Student: The target is the large ribosomal subunit protein uL23 from Mycoplasmatota: MAKVVDAKYYDLLRTPIITENSMQLVESANRYTFKVPKTANKVEIKKAVEAVFGVEVIKVNTITVLPKYKKVGKYAGLKPGYKKAIVQLKEGQKIPAFAV
The starting binder is a nanobody, numbered sequentially rather than by an antibody scheme: QVQLQESGGGLVQAGGSLRLSCAASRSDVVLIYPNWYRQPPGMQRELVATININDRAEYADSVKGRFTISRDRARNTVYLQMNSLKPEDTGVYYCNAIILDLRIIRLDEYWGQGTQVTVSS

Predicted complex (target, then binder):
């Protein structure tokens, strides 16, 4: 019996986005939001969510968040960009950990 | 740091039952995908049972109908009810889970230390 979840999947989904706005999407549209690497594509995101949570994903939307310049201590640096993934689950399926 | 701790192992005669427990050390976490593994003597660790976030369980063929995985979300605890035990079920049983740490909003994988189950003839 193989390992249930490959590390690459939860590494990809390491940082869920849990805010008032993202939680409204959960309740209104069964859509869950994750911060993913900028290089992640929709197929990889779908596979990762299905593997980590044991759910069926019917739609993936992505939004690219661009890098920003910011001051970090005494140094100015580039805040790295990331990709916001919005994942819709099959009707009747949920991720209760996001329910507040 | 989140830690997983197994309990409930021991020595039992064939045909007997045991209930294993696996508890998370903190209450501000969510066990996203708990699993039970076992390592028989001299063999590789193998998956025994899984339970996903929606409480759908899957079992290794060798334990179907005899073992039941369940969870208590309020106590952050996962159970493995083992009935009709056989000598072949002997091994170290490990709890494993993908855990969401609600303090820092991060997913990671955790393993318990294991609990010994010995089934005598």
Where do they meet?

Tutor: The site takes in the target's N-terminal residues, Met1 to Val5, a loop from Leu13 to Ile18, and helical patches around Tyr10, Phe53 and Ala97. It is largely hydrophobic, with some positive side chains such as Arg14. The structures, and whether each substitution helps or hurts binding, come from computation and have not been checked by measurement. Each variant is compared with its parent, the best design so far.

Student: What happens with binder threonine 50 to tyrosine and isoleucine 98 to aspartate?

Tutor: The pair is predicted to be strongly deleterious. In the parent, Thr50 rests against target Val4, and Ile98 against target Val5 and Tyr10. The variant has no reliable bound structure. Crowding by tyrosine or a charge among nonpolar groups could be responsible.

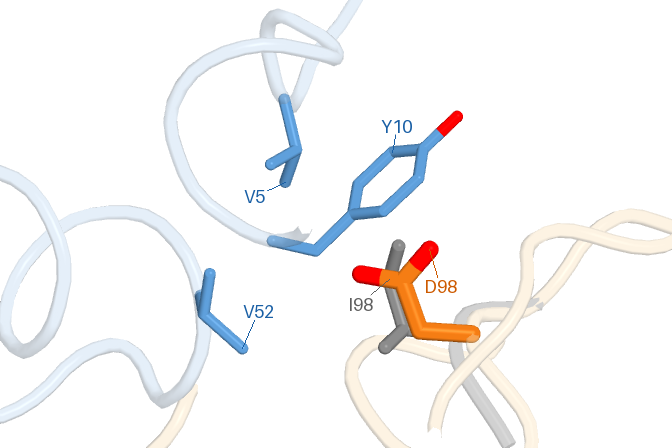
Isoleucine 98 to aspartate, overlaid on the parent's pose near target Val5, Tyr10 and Val52, with the old side chain gray, the new one orange and target residues blue. In every panel, a dashed line is a polar contact in that particular model; the text counts only contacts that most of the models share.

Student: And arginine 106 to aspartate, in CDR3?

Tutor: That is predicted to be deleterious. Binder Arg106 lies against target Arg14 despite their like charges, and aspartate keeps the contact while adding a salt bridge. That looks favorable, so the contacts do not explain the result.

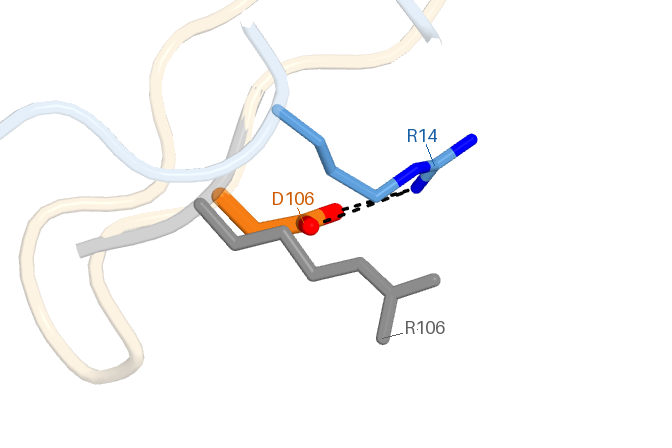
Arginine 106 to aspartate, beside target Arg14.

Student: What about valine 30 to phenylalanine with asparagine 52 to glycine?

Tutor: Together they are predicted to be deleterious. Binder Val30 touches target Ala97, and binder Asn52 hydrogen-bonds to the backbone of target Gly54. The variant cannot be placed with confidence. The ring may be too large, or the asparagine side chain may be missed.

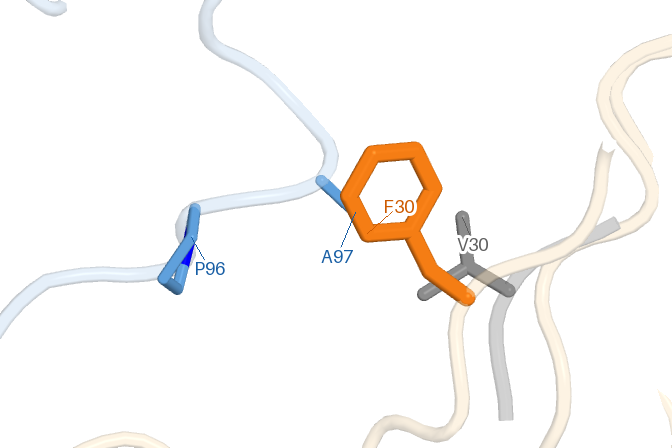
Valine 30 to phenylalanine, near target Pro96 and Ala97.

Student: How does tyrosine 59 to tryptophan fare?

Tutor: It is predicted to be beneficial, and this variant becomes the parent. Either ring only grazes target Met1, so direct contact explains little. Elsewhere, binder Tyr33 gains contact with target Val52, which may reflect a small shift in how the nanobody sits.

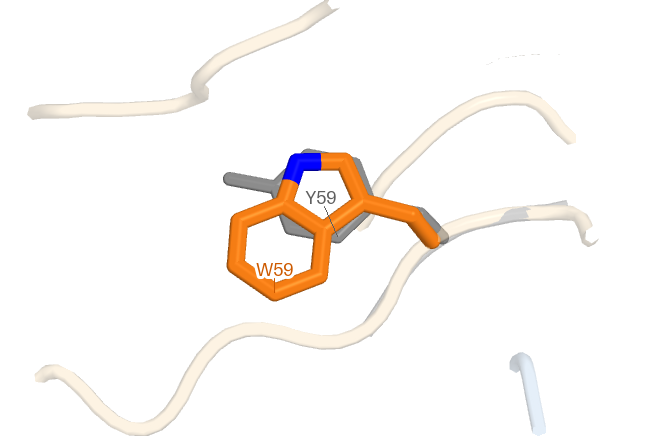
Tyrosine 59 to tryptophan, with no target residue close enough to be drawn.

Student: What of isoleucine 98 to leucine with arginine 106 to tyrosine?

Tutor: This combination is predicted to be beneficial, and both substitutions pass into the new parent. Leu98 keeps isoleucine's hydrophobic contacts with target Val5, Tyr10 and Val52. Tyr106 lies along target Arg14 without a like charge and also reaches Thr15. Binder Ile53 gains contact with target Phe53, while binder Leu107 leaves target Pro16. Neither substitution can be credited alone.

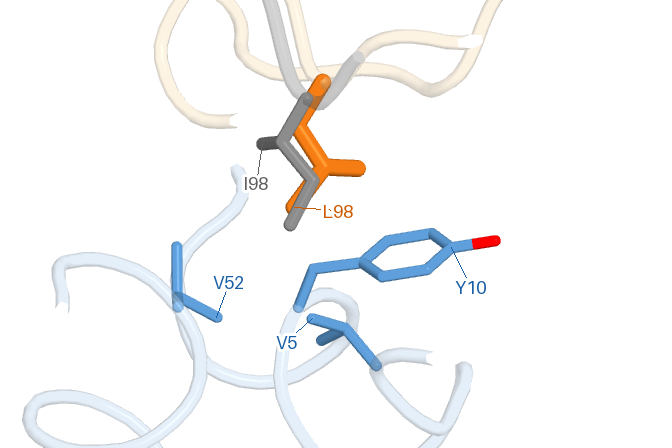
Isoleucine 98 to leucine, among target Val5, Tyr10 and Val52.

Student: Suppose we take tyrosine 33 to arginine and tyrosine 106 to histidine.

Tutor: The effect is predicted to be neutral, so the parent stays. Arg33 keeps tyrosine's contact with target Val5, adds Val52 and hydrogen-bonds to the backbone of Ala51. His106 bonds to the backbone of target Arg14 but gives up Thr15. Binder Trp59 gains a backbone hydrogen bond with target Ala2, while binder Leu98 loses target Val5. Gains and losses may cancel.

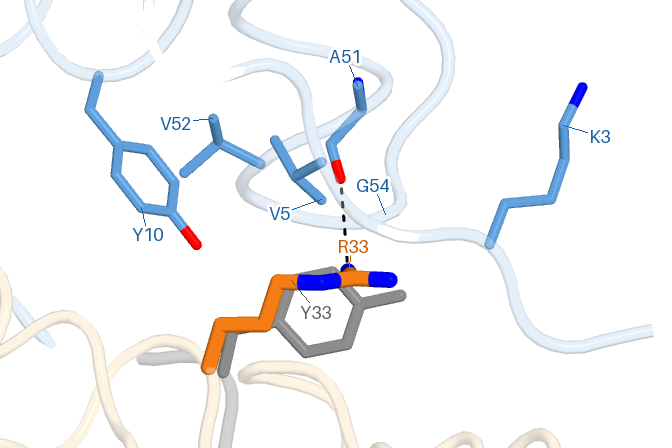
Tyrosine 33 to arginine, near target Val5, Ala51 and Val52.

Student: And glutamate 58 to leucine, in CDR2?

Tutor: That substitution is predicted to be strongly deleterious. Binder Glu58 sits against target Ala2, and with leucine no dependable pose emerges. A nonpolar side chain might seem to suit alanine, so this contact does not account for the loss.

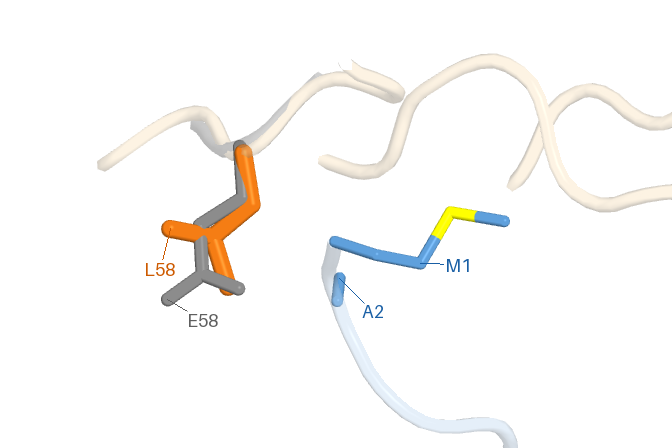
Glutamate 58 to leucine, overlaid on the parent's pose near target Met1 and Ala2.

Student: What about tyrosine 33 to valine with asparagine 52 to leucine?

Tutor: They are predicted to be highly deleterious. In the parent, Tyr33 contacts target Val5, while Asn52 now only brushes target Phe53 and Gly54. The variant's placement is uncertain. Valine may be too short, or leucine may fit poorly where a polar group sat.

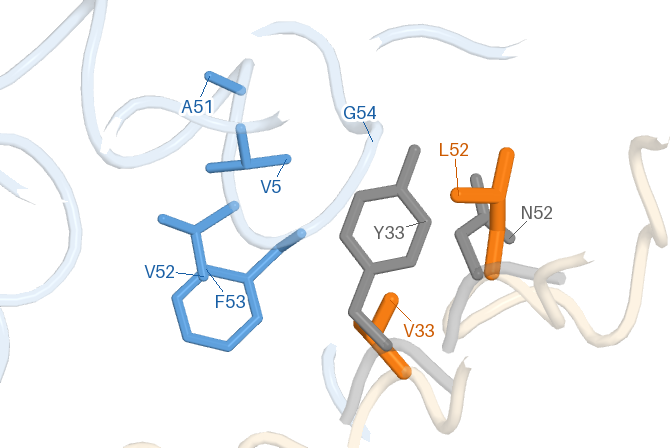
Tyrosine 33 to valine and asparagine 52 to leucine, near target Val5, Phe53 and Gly54.

Student: How about glutamate 58 to isoleucine?

Tutor: Like leucine, it is predicted to be strongly deleterious. No trustworthy pose remains to show what replaces the contact with target Ala2. Glutamate's charge or polarity may matter, perhaps because the target's N-terminus is close.

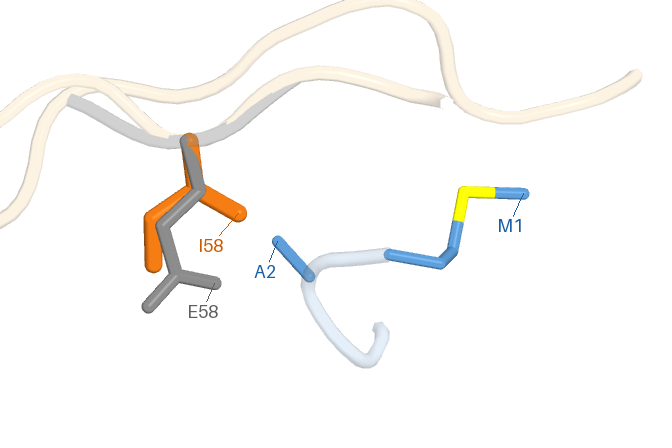
Glutamate 58 to isoleucine, overlaid on the parent's pose near target Met1 and Ala2.

Student: And asparagine 52 to leucine with glutamate 58 to tryptophan?

Tutor: This variant is predicted to be severely deleterious. It has no convincing bound structure, having replaced the polar side chains beside target Gly54 and Ala2. The result fits a dislike of hydrophobic residues at binder position 58, although Leu52 may contribute.

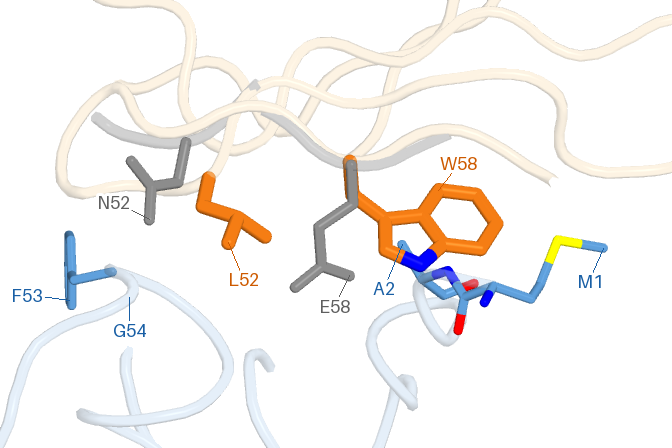
Glutamate 58 to tryptophan and asparagine 52 to leucine, overlaid on the parent's pose near target Met1, Ala2, Phe53 and Gly54.

Student: What does tyrosine 33 to arginine do alongside tyrosine 106 to arginine?

Tutor: The pair is predicted to be neutral, leaving the parent in place. Arg33 again touches target Val5 and bonds to the backbone of Ala51. Arg106 gives up tyrosine's packing and brings a like charge back near target Arg14. Either position 106 tolerates this, or Arg33 compensates.

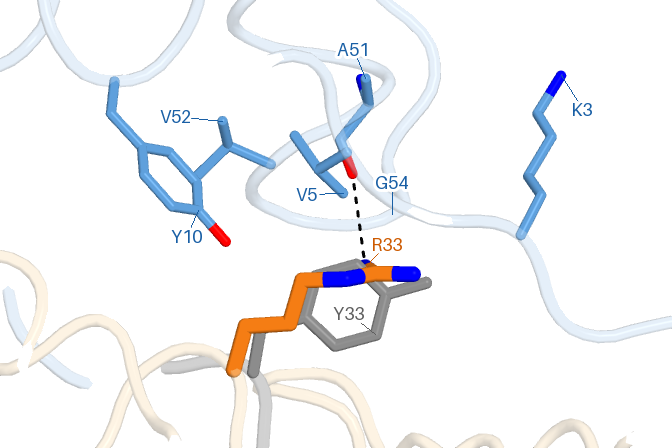
Tyrosine 33 to arginine, near target Val5, Tyr10 and Ala51.

Student: What about glutamate 109 to valine?

Tutor: The change is predicted to be strongly deleterious. Binder Glu109 both leans on target Tyr10 and hydrogen-bonds to it, whereas valine keeps only the nonpolar contact. Losing the carboxylate probably matters, especially as it forms a salt bridge with target Lys3 in the starting design.

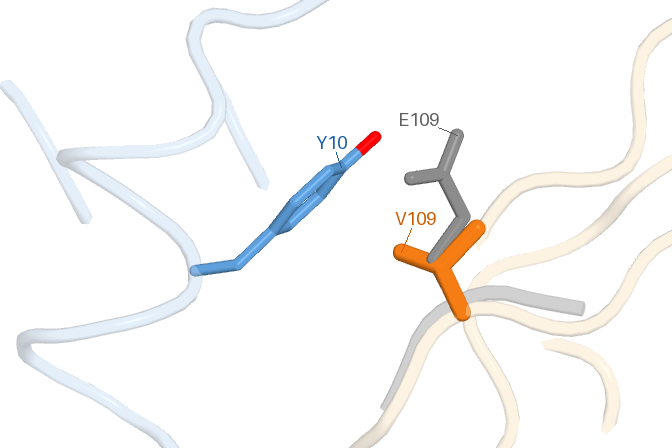
Glutamate 109 to valine, beside target Tyr10.

Student: And tyrosine 106 to lysine with leucine 107 to isoleucine?

Tutor: These are predicted to be deleterious. Lys106 hardly reaches target Arg14 and Thr15. Leu107 contacts target Leu13 and Arg14, and its backbone hydrogen-bonds to both the backbone and side chain of Arg14. Ile107 keeps the backbone pairing, loses the other bond and trades Leu13 for Pro16. A looser hold on this loop may be the cause.

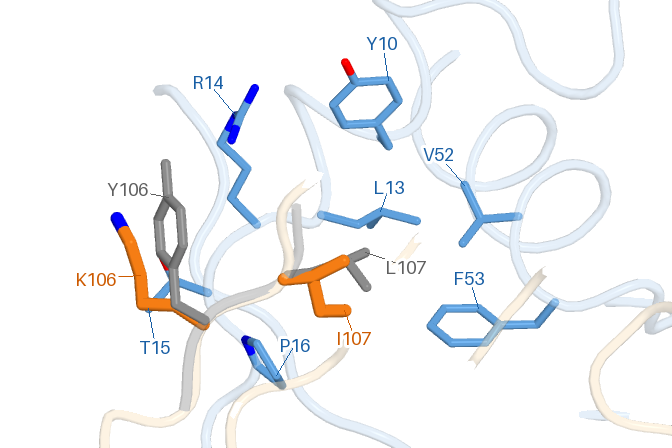
Leucine 107 to isoleucine and tyrosine 106 to lysine, near target Leu13, Arg14, Thr15 and Pro16.

Student: How does tyrosine 33 to arginine go with leucine 100 to alanine?

Tutor: That pairing is predicted to be highly deleterious. Arg33 contacts target Val5, Ala51 and Val52 as it does in a neutral variant. Binder Leu100 covers target Pro16, but alanine makes no lasting contact. The missing hydrophobic bulk is the likelier cause, though it is not tested alone.

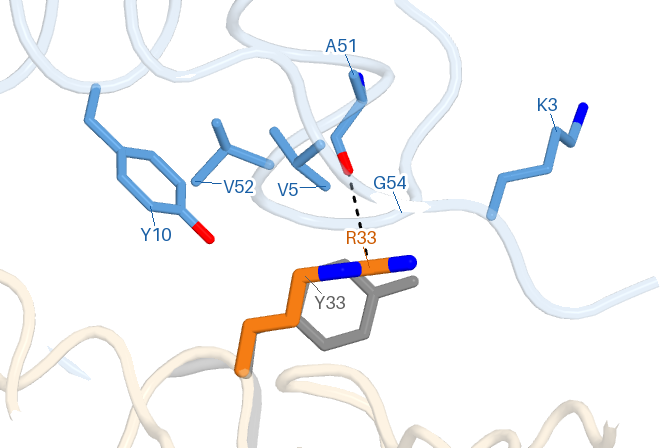
Tyrosine 33 to arginine, near target Val5, Ala51 and Val52.

Student: What of leucine 107 to lysine?

Tutor: Lysine there is predicted to be strongly deleterious. The parent's contacts with target Leu13 and Arg14 give way to an uncertain pose. Plausibly, a positive charge suits neither the hydrophobic surface nor the neighboring arginine.

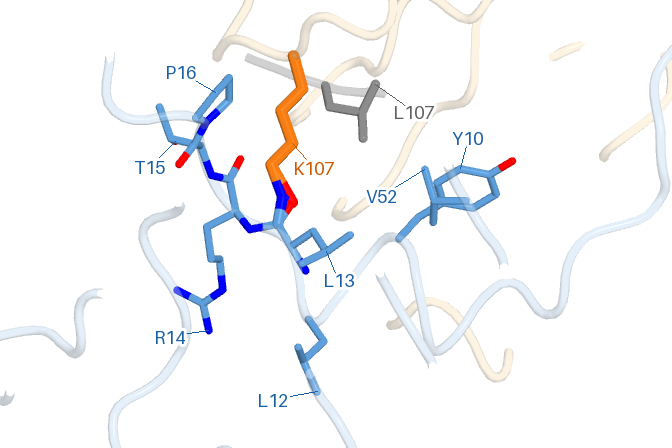
Leucine 107 to lysine, near target Leu13, Arg14 and Pro16.

Student: And aspartate 108 to threonine?

Tutor: It is predicted to be severely deleterious. Binder Asp108 forms a salt bridge with target Arg14, while threonine offers only a hydrogen bond. An uncharged partner seems a poor replacement for the carboxylate.

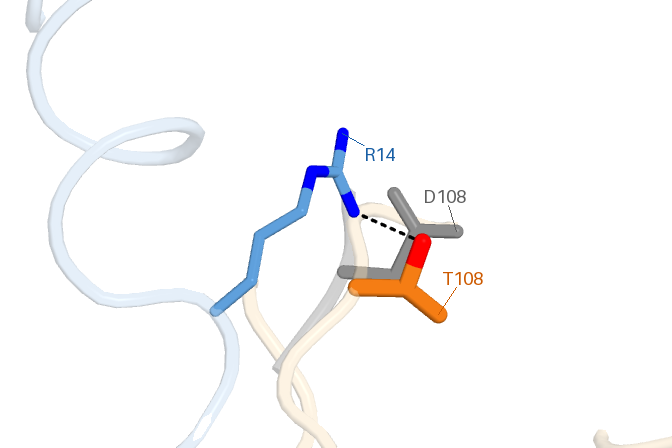
Aspartate 108 to threonine, beside target Arg14.

Student: What about tyrosine 106 to tryptophan with aspartate 108 to glutamate?

Tutor: Together they are predicted to be strongly deleterious. Trp106 stays against target Arg14 but loses Thr15. Glu108 keeps the negative charge, yet scarcely meets Arg14, and the salt bridge disappears. Side-chain length may matter as well as charge, though tryptophan could share the blame.

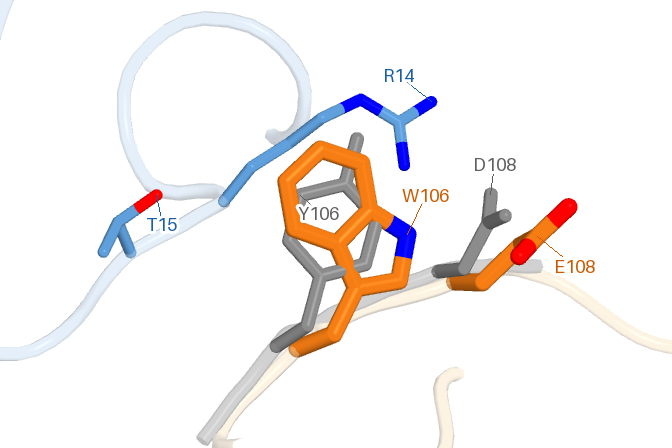
Tyrosine 106 to tryptophan and aspartate 108 to glutamate, near target Arg14 and Thr15.

Student: And tyrosine 106 to arginine with aspartate 108 to arginine?

Tutor: This variant is predicted to be highly deleterious. It removes the aromatic contact and the salt bridge with target Arg14, and no reliable pose results. Since Arg106 is tolerated elsewhere, reversing the charge at position 108 is the stronger suspect.

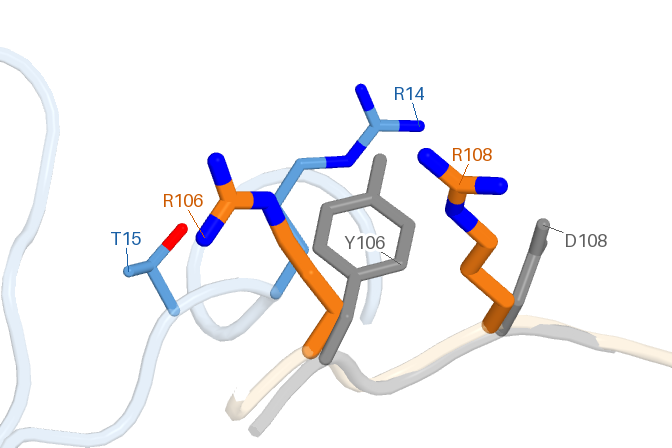
Tyrosine 106 to arginine and aspartate 108 to arginine, near target Arg14 and Thr15.

Student: What happens with tyrosine 33 to arginine and leucine 107 to methionine?

Tutor: The pair is predicted to be beneficial, and both are kept. Arg33 lies against target Val5 and Val52 and hydrogen-bonds to the backbones of Ala51 and Val52. Met107 retains leucine's contacts and hydrogen bonds, and its longer, flexible side chain also reaches target Phe53. That reach may help, but neither substitution is tested alone.

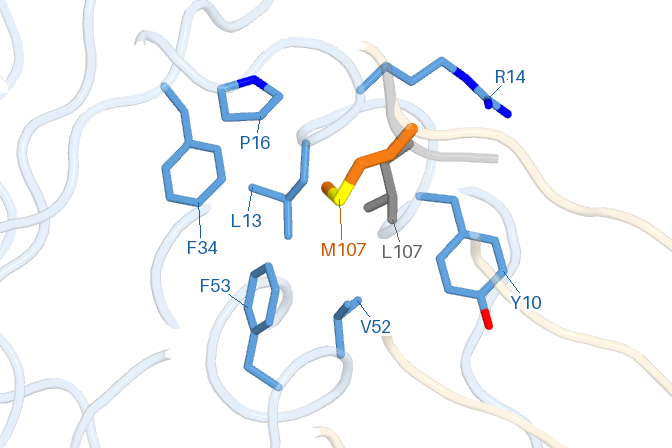
Leucine 107 to methionine, near target Leu13, Arg14 and Phe53.

Student: Which design is best overall?

Tutor: That variant, carrying Arg33, Trp59, Leu98, Tyr106 and Met107: QVQLQESGGGLVQAGGSLRLSCAASRSDVVLIRPNWYRQPPGMQRELVATININDRAEWADSVKGRFTISRDRARNTVYLQMNSLKPEDTGVYYCNALILDLRIIYMDEYWGQGTQVTVSS
It is predicted to bind far better than the starting design, with moderate confidence in the modelled interface.

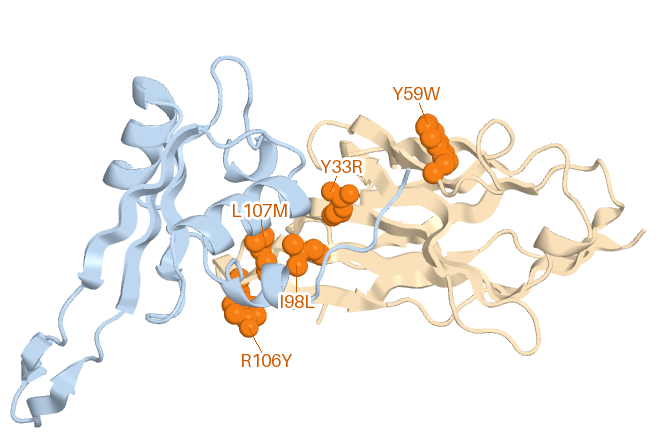
The whole final complex, with the target pale blue, the binder pale orange and side chains that differ from the start as orange spheres.

Student: So what does this target want from a binder?

Tutor: The predictions favor a CDR3 that grips target Arg14, through the backbone of binder residue 107 and a salt bridge from Asp108. They favor methionine or leucine at 107, and leucines at 98 and 100, which finish against target Tyr10 and Phe98. Tyrosine suits position 106, though it appears less essential.

Outside CDR3, they favor tryptophan at 59 and, together with Met107, arginine at 33, long enough to cross target Val5 and bond to the backbone beyond. Glutamates at 58 and 109 are best kept, even though their final contacts do not show why.

They disfavor hydrophobic replacements for those glutamates, lysine at 107, aspartate at 106 and giving up Asp108. On evidence from paired substitutions only, they also disfavor shrinking residue 33 or 100, replacing Asn52 and putting a charge at 98.